Designing a nanobody against a Serratia ANR family transcriptional regulator

Target sequence: MKNIPYSEATQRAIQHEKAEEFGQAATFWRIAESFAVKPVNQDWAATRAELCEKRHSLTERRALLQESASERAKEAAKTKAKKKMAEALQSHMNKSTSEEA

Starting nanobody: QVQLQESGGGLVQPGGSLTLSCAASGYTSSIYIVGWFRQAPGKENEGVAAISISDGVTTYADSVKGRFTISRDNAKDTVYLRMNSLKPEDTAIYYCASLSRIRRRGRRIKYWGQGTQVTVSS

The two are predicted to dock like this:
């Protein structure tokens, strides 16, 4: 007879892996690890959980780096826009003065 | 080490309800997952429900979904199994078990309770 809760937990873990939801996948692999009766199944689920935890950590780190880069790009664009506006204003001022002369 | 003690088992009529408790003591900070298992006469041990201590995620065997609810009270180091709409097929010895964060020979340690009998009969 199948260990249905082990199989169900692994199926949910795989579904989350396919959706790249590695934090949730890792949790379901740990649940599968806890339901495992055979040592080989416990070891397999533990290995999958560790892989998903690593993938989750990398995903979180990448998102943080992208957010930081996005903030720097946003500030650089804001500074560039201010500089461009100031240059345009100065150019307008210089042009007006020259035309009066 | 962790000790687990089940309570709340008994005799109940079909359609009735029981709540099982699993009280943990000892090095309870090492507990990772708590699960309920059951063994009916002539059947293999079957997992029933589990809860992850860190994030509260739960799972259930198909045979008990919608009828059983696993929950925890971290202040008391206690996990509960609320069993509603009980059927004769739910008759079994119910065990709680915990998966530890601590490893022994590369494998996480499991601790088991002694079990509590649930009998559902008319």
């Amino acid at each position: 007879m199948k260990n249905i809760p082990y199989s169900e937990a692994t199926q949910r873990a795989i579904q989350h892996e396919k959706a790249e939801e590695f934090g949730q996948a890792a949790t379901f692999w740990r649940i599968a690890e806890s339901f495992a009766v055979k040592p080989v199944n416990q070891d397999w689920a533990a290995t999958r959980a560790e892989l998903c935890e690593k993938r989750h950590s990398l995903t979180e780190r990448r998102a943080l780096l992208q957010e930081s880069a996005s903030e720097r790009a946003k500030e650089a664009a804001k500074t560039k826009a201010k500089k461009k506006m100031a240059e345009a204003l100065q150019s307008h001022m210089n042009k007006s003065t020259s035309e009066e002369a | 080490q962790v000790q687990l003690q089940e309570s709340g088992g008994g005799l109940v009529q079909p359609g009735g309800s029981l709540t099982l408790s699993c009280a943990a003591s000892g090095y309870t900070s090492s507990i990772y997952i708590v699960g309920w298992f059951r063994q009916a006469p002539g059947k293999e041990n079957e997992g029933v429900a589990a809860i992850s201590i860190s994030d509260g995620v739960t799972t259930y065997a198909d045979s008990v979904k919608g009828r059983f609810t696993i929950s925890r009270d971290n202040a008391k180091d206690t996990v509960y199994l609320r069993m509603n709409s009980l059927k004769p097929e739910d008759t079994a010895i119910y065990y709680c078990a915990s998966l530890s964060r601590i490893r022994r020979r590369g494998r996480r340690i499991k601790y088991w309770g002694q079990g509590t009998q649930v009998t559902v009969s008319s």

The site on the regulator is mostly helical and centres on target Thr27, Phe28, Arg30, Ile31, Glu33, Ser34 and Phe35. The nanobody meets it with framework residues and all three binding loops, CDR1 to CDR3. All structures and outcomes here are computed, and none is confirmed by experiment.

Numbering runs sequentially along each chain, without an antibody scheme. Substitutions are always in the binder, and each candidate is built on and compared with the incumbent, the best design so far.

What does Arg108Tyr do in CDR3?

Prediction: It is very helpful and becomes the incumbent. The arginine forms a salt bridge with target Glu33 and a backbone hydrogen bond with target Gln42, but sits near the like charge of target Arg30. Tyrosine packs against that Arg30 instead. Trading repulsion for packing plausibly outweighs the lost polar contacts, which include those of binder Tyr32 and Arg103.

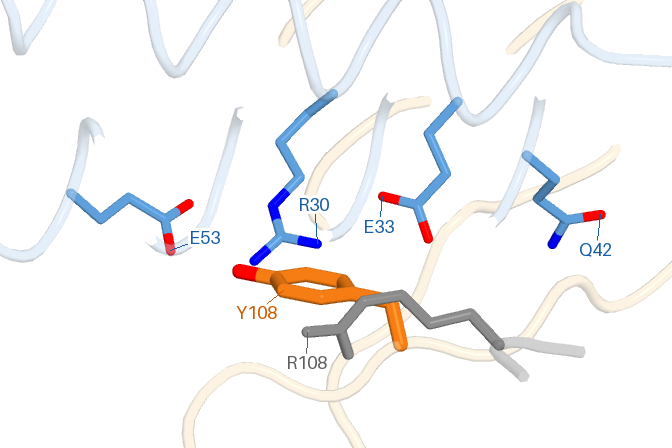
Arg108Tyr, with the old side chain gray, the new one orange, and target Arg30, Glu33, Gln42 and Glu53 blue. In every panel, a dashed line is a polar contact in that particular model; the discussion ignores those that don't recur across predictions.

How do Thr58Tyr in CDR2 and Gly106Tyr in CDR3 fare together?

Prediction: They are harmless, and the incumbent stays. Binder Tyr58 grazes target Phe28, where threonine has no steady contact. Binder Tyr106 replaces glycine's faint contacts with a backbone hydrogen bond to target Arg30 and packing against target Glu50, Glu53 and Lys54. More contact brings no evident gain.

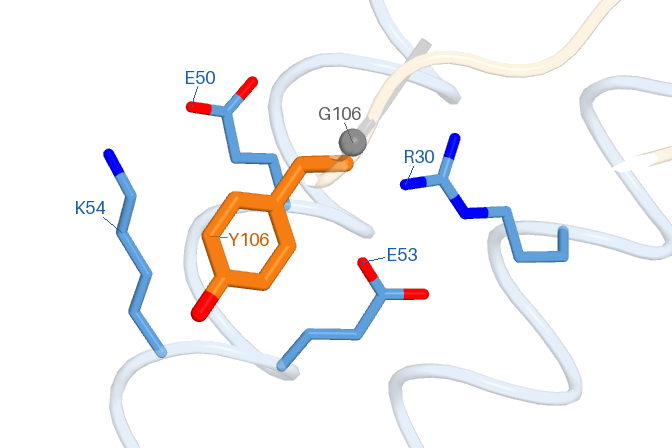
Gly106Tyr with target Arg30, Glu50, Glu53 and Lys54.

What follows from Ile33Val with Gly35Ala in CDR1?

Prediction: The pair is helpful, and both are carried forward. Valine keeps isoleucine's packing against target Arg30, Ile31 and Ser34, while alanine brings a methyl group just within reach of target Ser34 and Phe35. It may fill a small gap, though this candidate cannot separate the two effects.

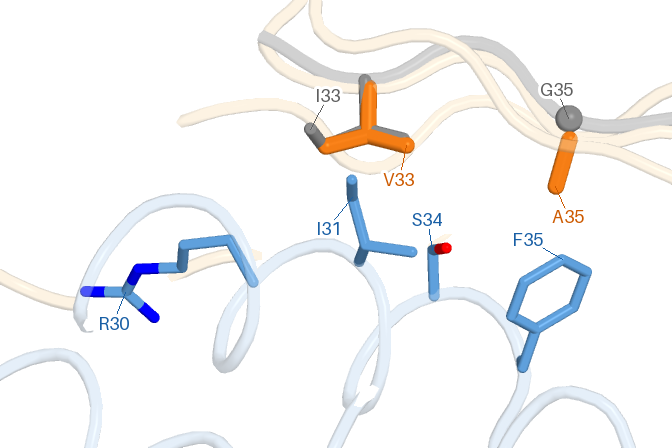
Ile33Val and Gly35Ala with target Arg30, Ile31, Ser34 and Phe35.

What about Asp55Asn with Val57Leu in CDR2?

Prediction: The effect is neutral, and neither is kept. Asparagine preserves the hydrogen bond to target Thr27. Leucine, like valine, rests against target Thr27 and Phe28, although it loses target Ile31.

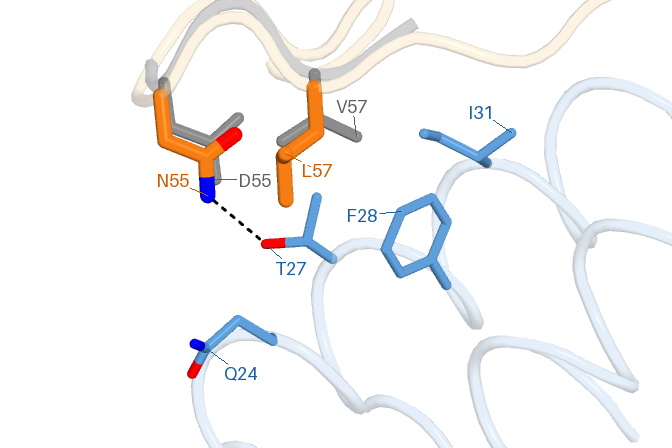
Asp55Asn and Val57Leu with target Gln24, Thr27, Phe28 and Ile31.

How does the design respond to Tyr32Glu with Val33Gln in CDR1?

Prediction: The pair is very harmful. The old residues both lie against target Arg30, with valine also covering target Ile31 and Ser34. The candidate cannot be placed reliably on the target, so loss of nonpolar packing is only a possible cause.

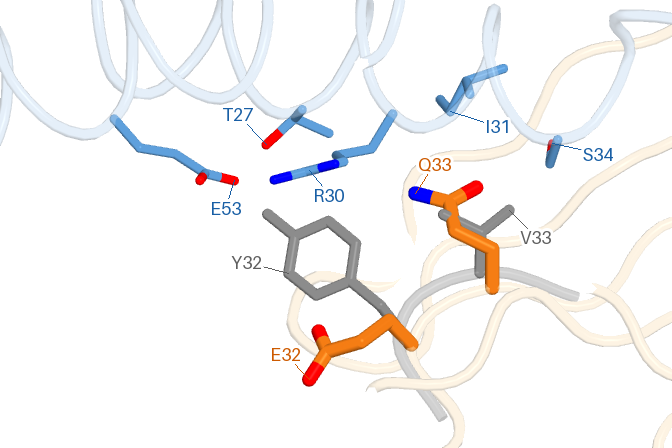
Tyr32Glu and Val33Gln with target Arg30, Ile31 and Ser34.

What does Asp55Asn do alone?

Prediction: It is harmless but is not adopted. Both side chains hydrogen-bond to target Thr27, suggesting that this contact needs no negative charge.

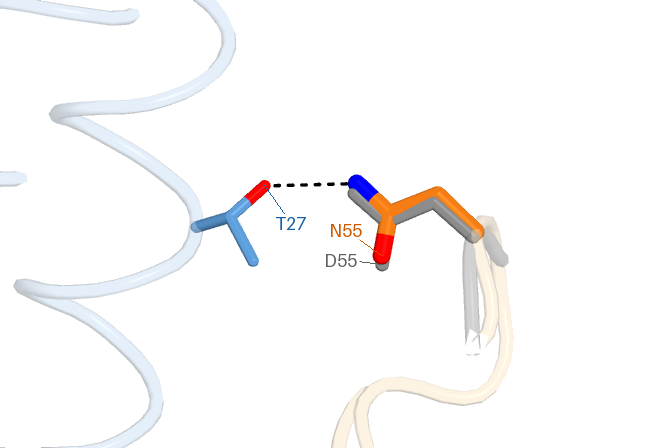
Asp55Asn beside target Thr27.

What happens with Leu99Ile in CDR3?

Prediction: It is very harmful. Leucine packs against target Arg30 and Glu33, whereas isoleucine shifts to target Glu33 and Ser34. The two are isomers, so shape probably matters: branching nearer the backbone may cost the reach to the arginine.

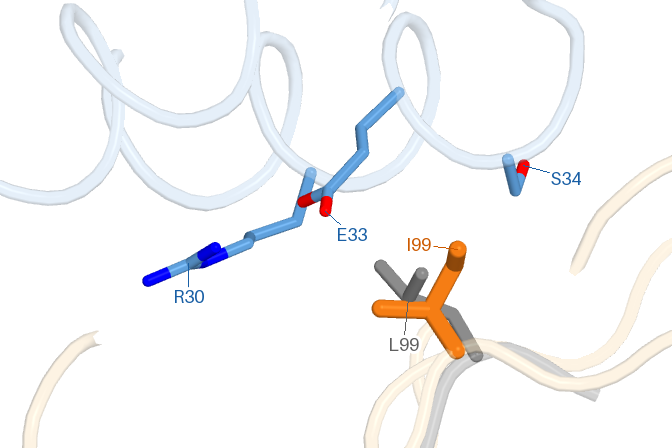
Leu99Ile with target Arg30, Glu33 and Ser34.

How do Ala35His and Leu99Glu fare together?

Prediction: They are very harmful. No dependable binding arrangement emerges. Histidine may crowd target Ser34 and Phe35, which alanine only brushes, and glutamate would put a negative charge where leucine meets target Glu33. Either or both could be responsible.

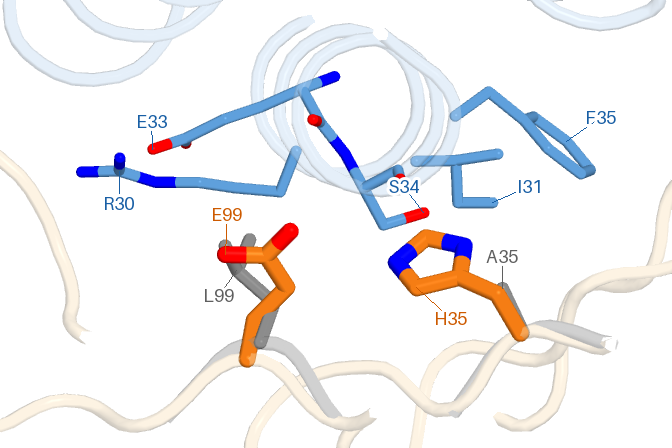
Ala35His and Leu99Glu laid onto the earlier design's pose, with target Arg30, Glu33, Ser34 and Phe35.

What is the effect of Tyr32Asn?

Prediction: It is helpful and joins the incumbent. Asparagine packs against target Arg30 as tyrosine does. Nearby, binder Asp55 gains packing against target Thr27, and binder Thr59 moves from target Phe35 to Ile31, while other contacts lapse. A smaller side chain may let the loops settle differently, but the contacts give no clear cause.

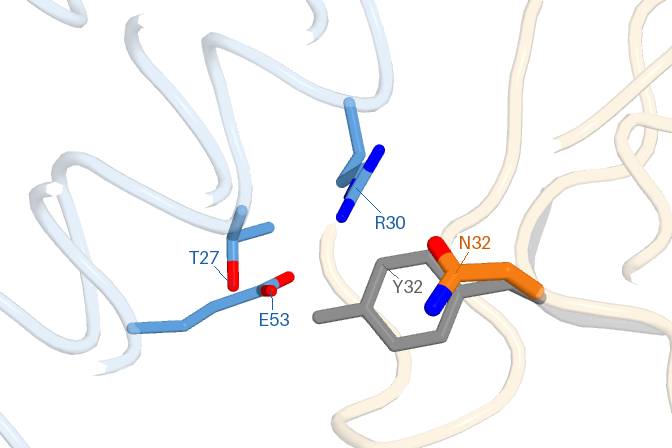
Tyr32Asn with target Thr27, Arg30 and Glu53.

What does Asp55Glu change?

Prediction: It is harmless, and aspartate stays. The longer side chain loses the hydrogen bond to target Thr27 but still rests against it. That bond may be dispensable, or offset by a new salt bridge between binder Lys65 and target Glu8.

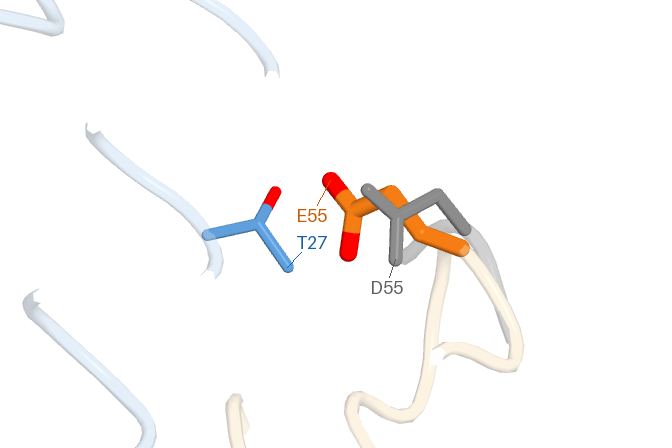
Asp55Glu beside target Thr27.

How does Tyr108Asp fare?

Prediction: It is harmful. Aspartate exchanges tyrosine's packing against target Arg30 for a salt bridge and adds backbone hydrogen bonds, but lies near the negative target Glu33. Binder Asn32, Val33 and Asp55 each lose a packing contact too. With opposite charges side by side on the target, either charge at binder position 108 seems to meet some repulsion.

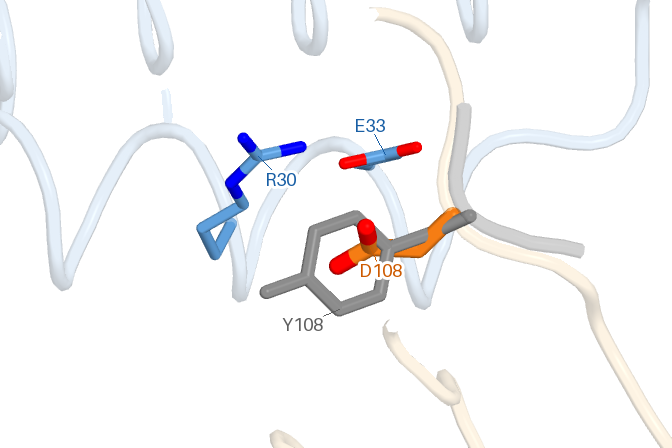
Tyr108Asp with target Arg30 and Glu33.

What comes of Ala35Val?

Prediction: The substitution is neutral, so alanine remains. Valine turns a light touch on target Ser34 and Phe35 into real packing. There appears to be room for it, but no reward.

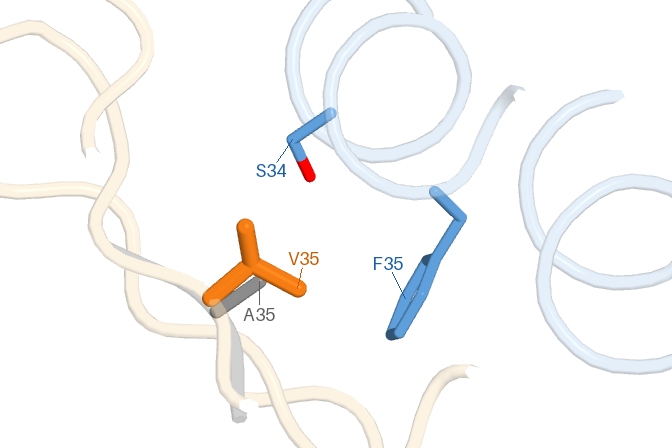
Ala35Val with target Ser34 and Phe35.

What comes of Ala35Leu?

Prediction: This one is very harmful. Leucine also packs against target Ser34 and Phe35, but binder Asn32 loses target Arg30. The larger side chain may overfill the space and displace CDR1.

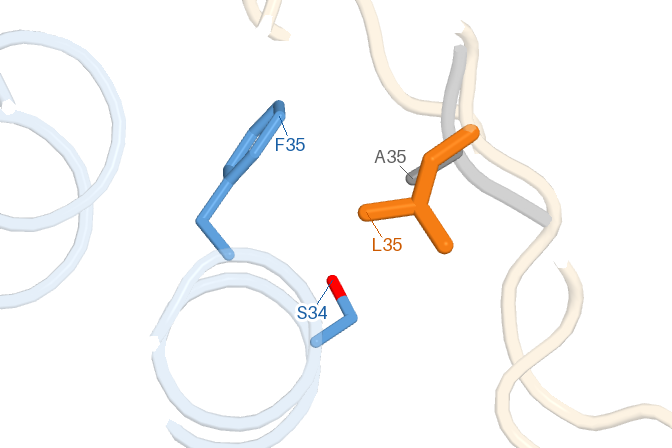
Ala35Leu with target Ser34 and Phe35.

How does the design respond to Leu99Asn?

Prediction: The change is very harmful. Asparagine keeps contact with target Glu33 and hydrogen-bonds to its backbone, yet gives up target Arg30. The new bond apparently cannot replace leucine's nonpolar fit.

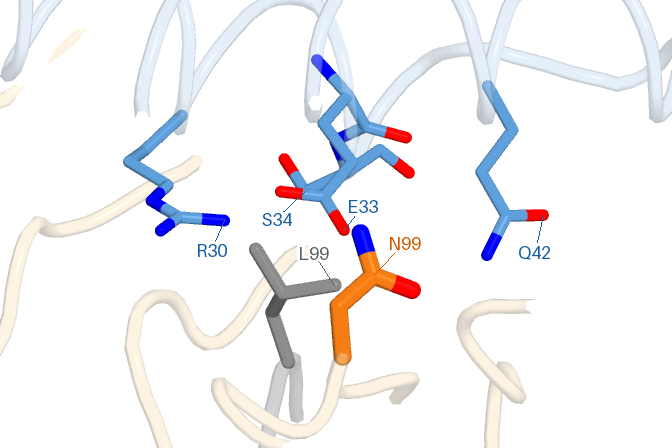
Leu99Asn with target Arg30, Glu33, Ser34 and Gln42.

What happens when Val33Ile restores the starting residue?

Prediction: It is harmless, and valine stays. Both residues cover target Arg30, Ile31 and Ser34. This suggests that Gly35Ala supplied the earlier paired gain, although binder position 32 has changed since then.

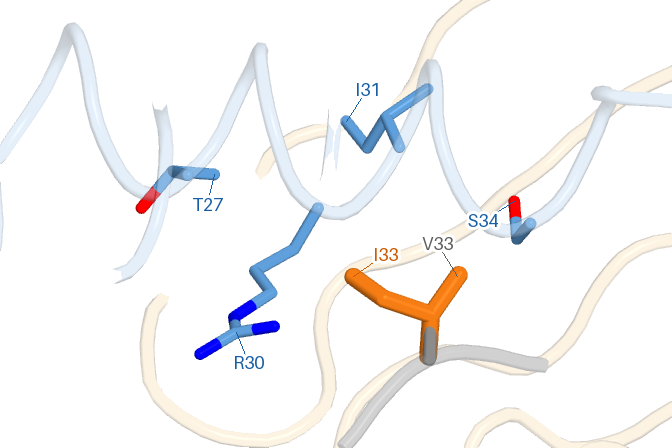
Val33Ile with target Thr27, Arg30, Ile31 and Ser34.

What is the effect of Asn32Trp?

Prediction: It is harmful. Tryptophan abandons asparagine's packing against target Arg30 and only skims target Glu53, while binder Asp55 and Thr59 lose their packing against target Thr27 and Ile31. The ring system may be too bulky here.

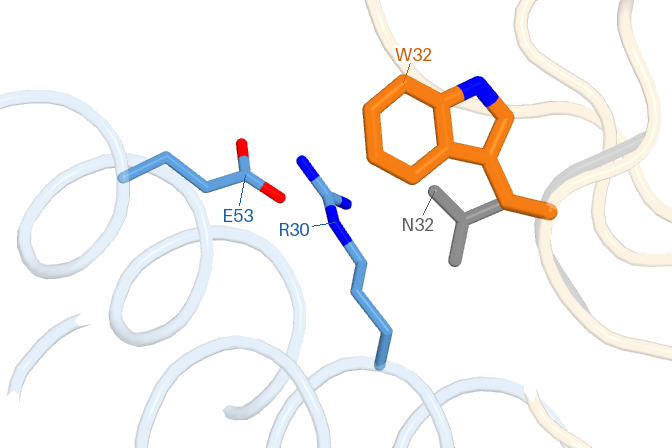
Asn32Trp with target Arg30 and Glu53.

What about Leu99Val with Arg101Met in CDR3?

Prediction: Together they are very harmful. Methionine removes a like charge near target Arg30 but makes no lasting contact. Valine slips from target Arg30 to Ser34 while keeping target Glu33. The resemblance to Leu99Ile points to binder position 99, though neither substitution is tested alone.

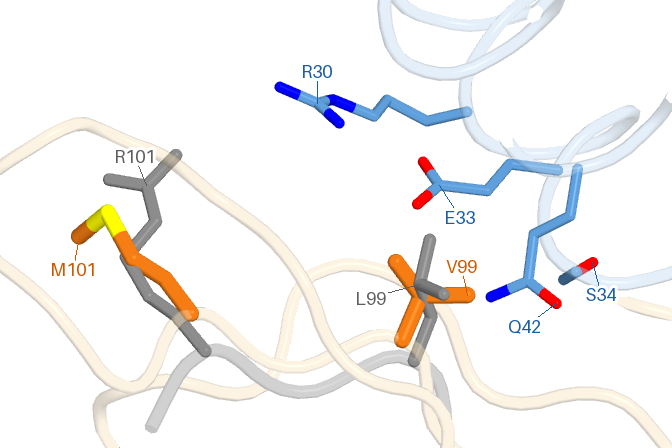
Leu99Val and Arg101Met with target Arg30, Glu33, Ser34 and Gln42.

How do Val57Leu and Tyr108Arg fare together?

Prediction: The pair is harmful. Leucine keeps target Thr27 and Phe28 and adds target Gln24. Arginine still packs against target Arg30 but brings positive charge back beside it. That is the likelier cause, given the earlier gain from Arg108Tyr and the neutral pair containing Val57Leu.

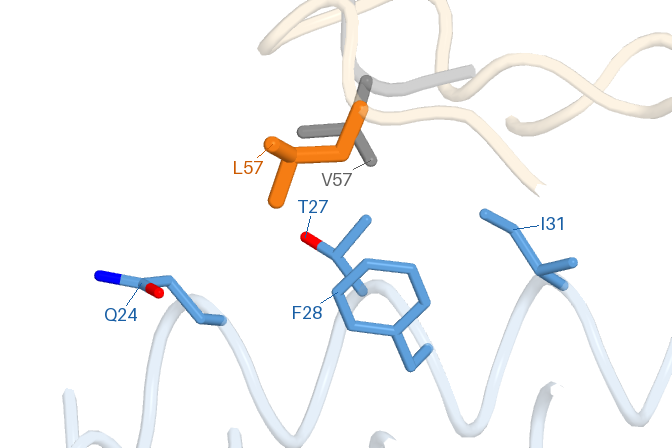
Val57Leu with target Gln24, Thr27, Phe28 and Ile31.

What follows from Asn32Tyr with Val33Ala?

Prediction: The combination is very harmful. Tyrosine retains contact with target Arg30 but reverses a helpful substitution. Alanine loses valine's packing against target Arg30 and Ile31 and scarcely reaches target Ser34. Both may contribute.

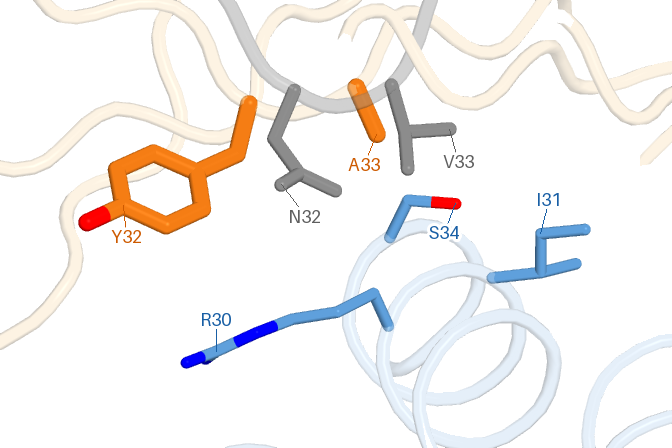
Asn32Tyr and Val33Ala with target Arg30, Ile31 and Ser34.

The best design carries Tyr32Asn, Ile33Val, Gly35Ala and Arg108Tyr. It is predicted to be far better than the starting nanobody, and its interface is modelled with confidence.

Final sequence: QVQLQESGGGLVQPGGSLTLSCAASGYTSSINVVAWFRQAPGKENEGVAAISISDGVTTYADSVKGRFTISRDNAKDTVYLRMNSLKPEDTAIYYCASLSRIRRRGRYIKYWGQGTQVTVSS

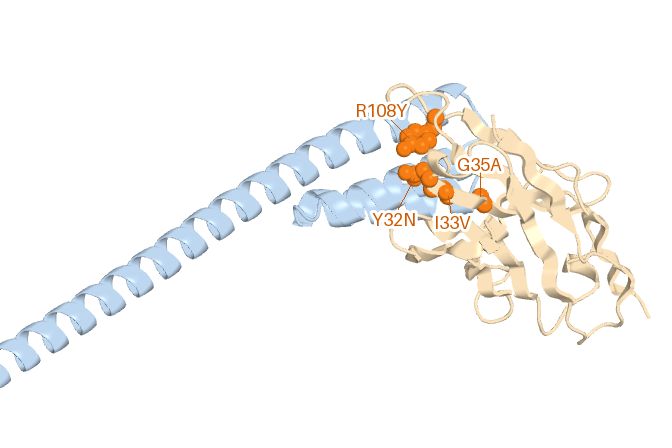
The final complex, with the target pale blue, the binder pale orange and side chains that differ from the start as orange spheres.

The predictions favor a binder that packs uncharged side chains around target Arg30. That means leucine at binder position 99, tyrosine at 108, a modest residue such as asparagine at 32, and valine or isoleucine at 33. Alanine or valine suits binder position 35, facing target Ser34 and Phe35. Binder position 55 accepts aspartate, asparagine or glutamate beside target Thr27.

The modelled interface also rests on binder Phe37 and Ala50 against target Phe35, binder Arg107 paired with target Asp43, and binder Lys110 bonded to the target backbone, though no candidate tests these. The predictions argue against either charge at binder position 108, tryptophan at 32, leucine-sized bulk at 35, replacing Leu99 and, less certainly, a tiny or polar residue at 33.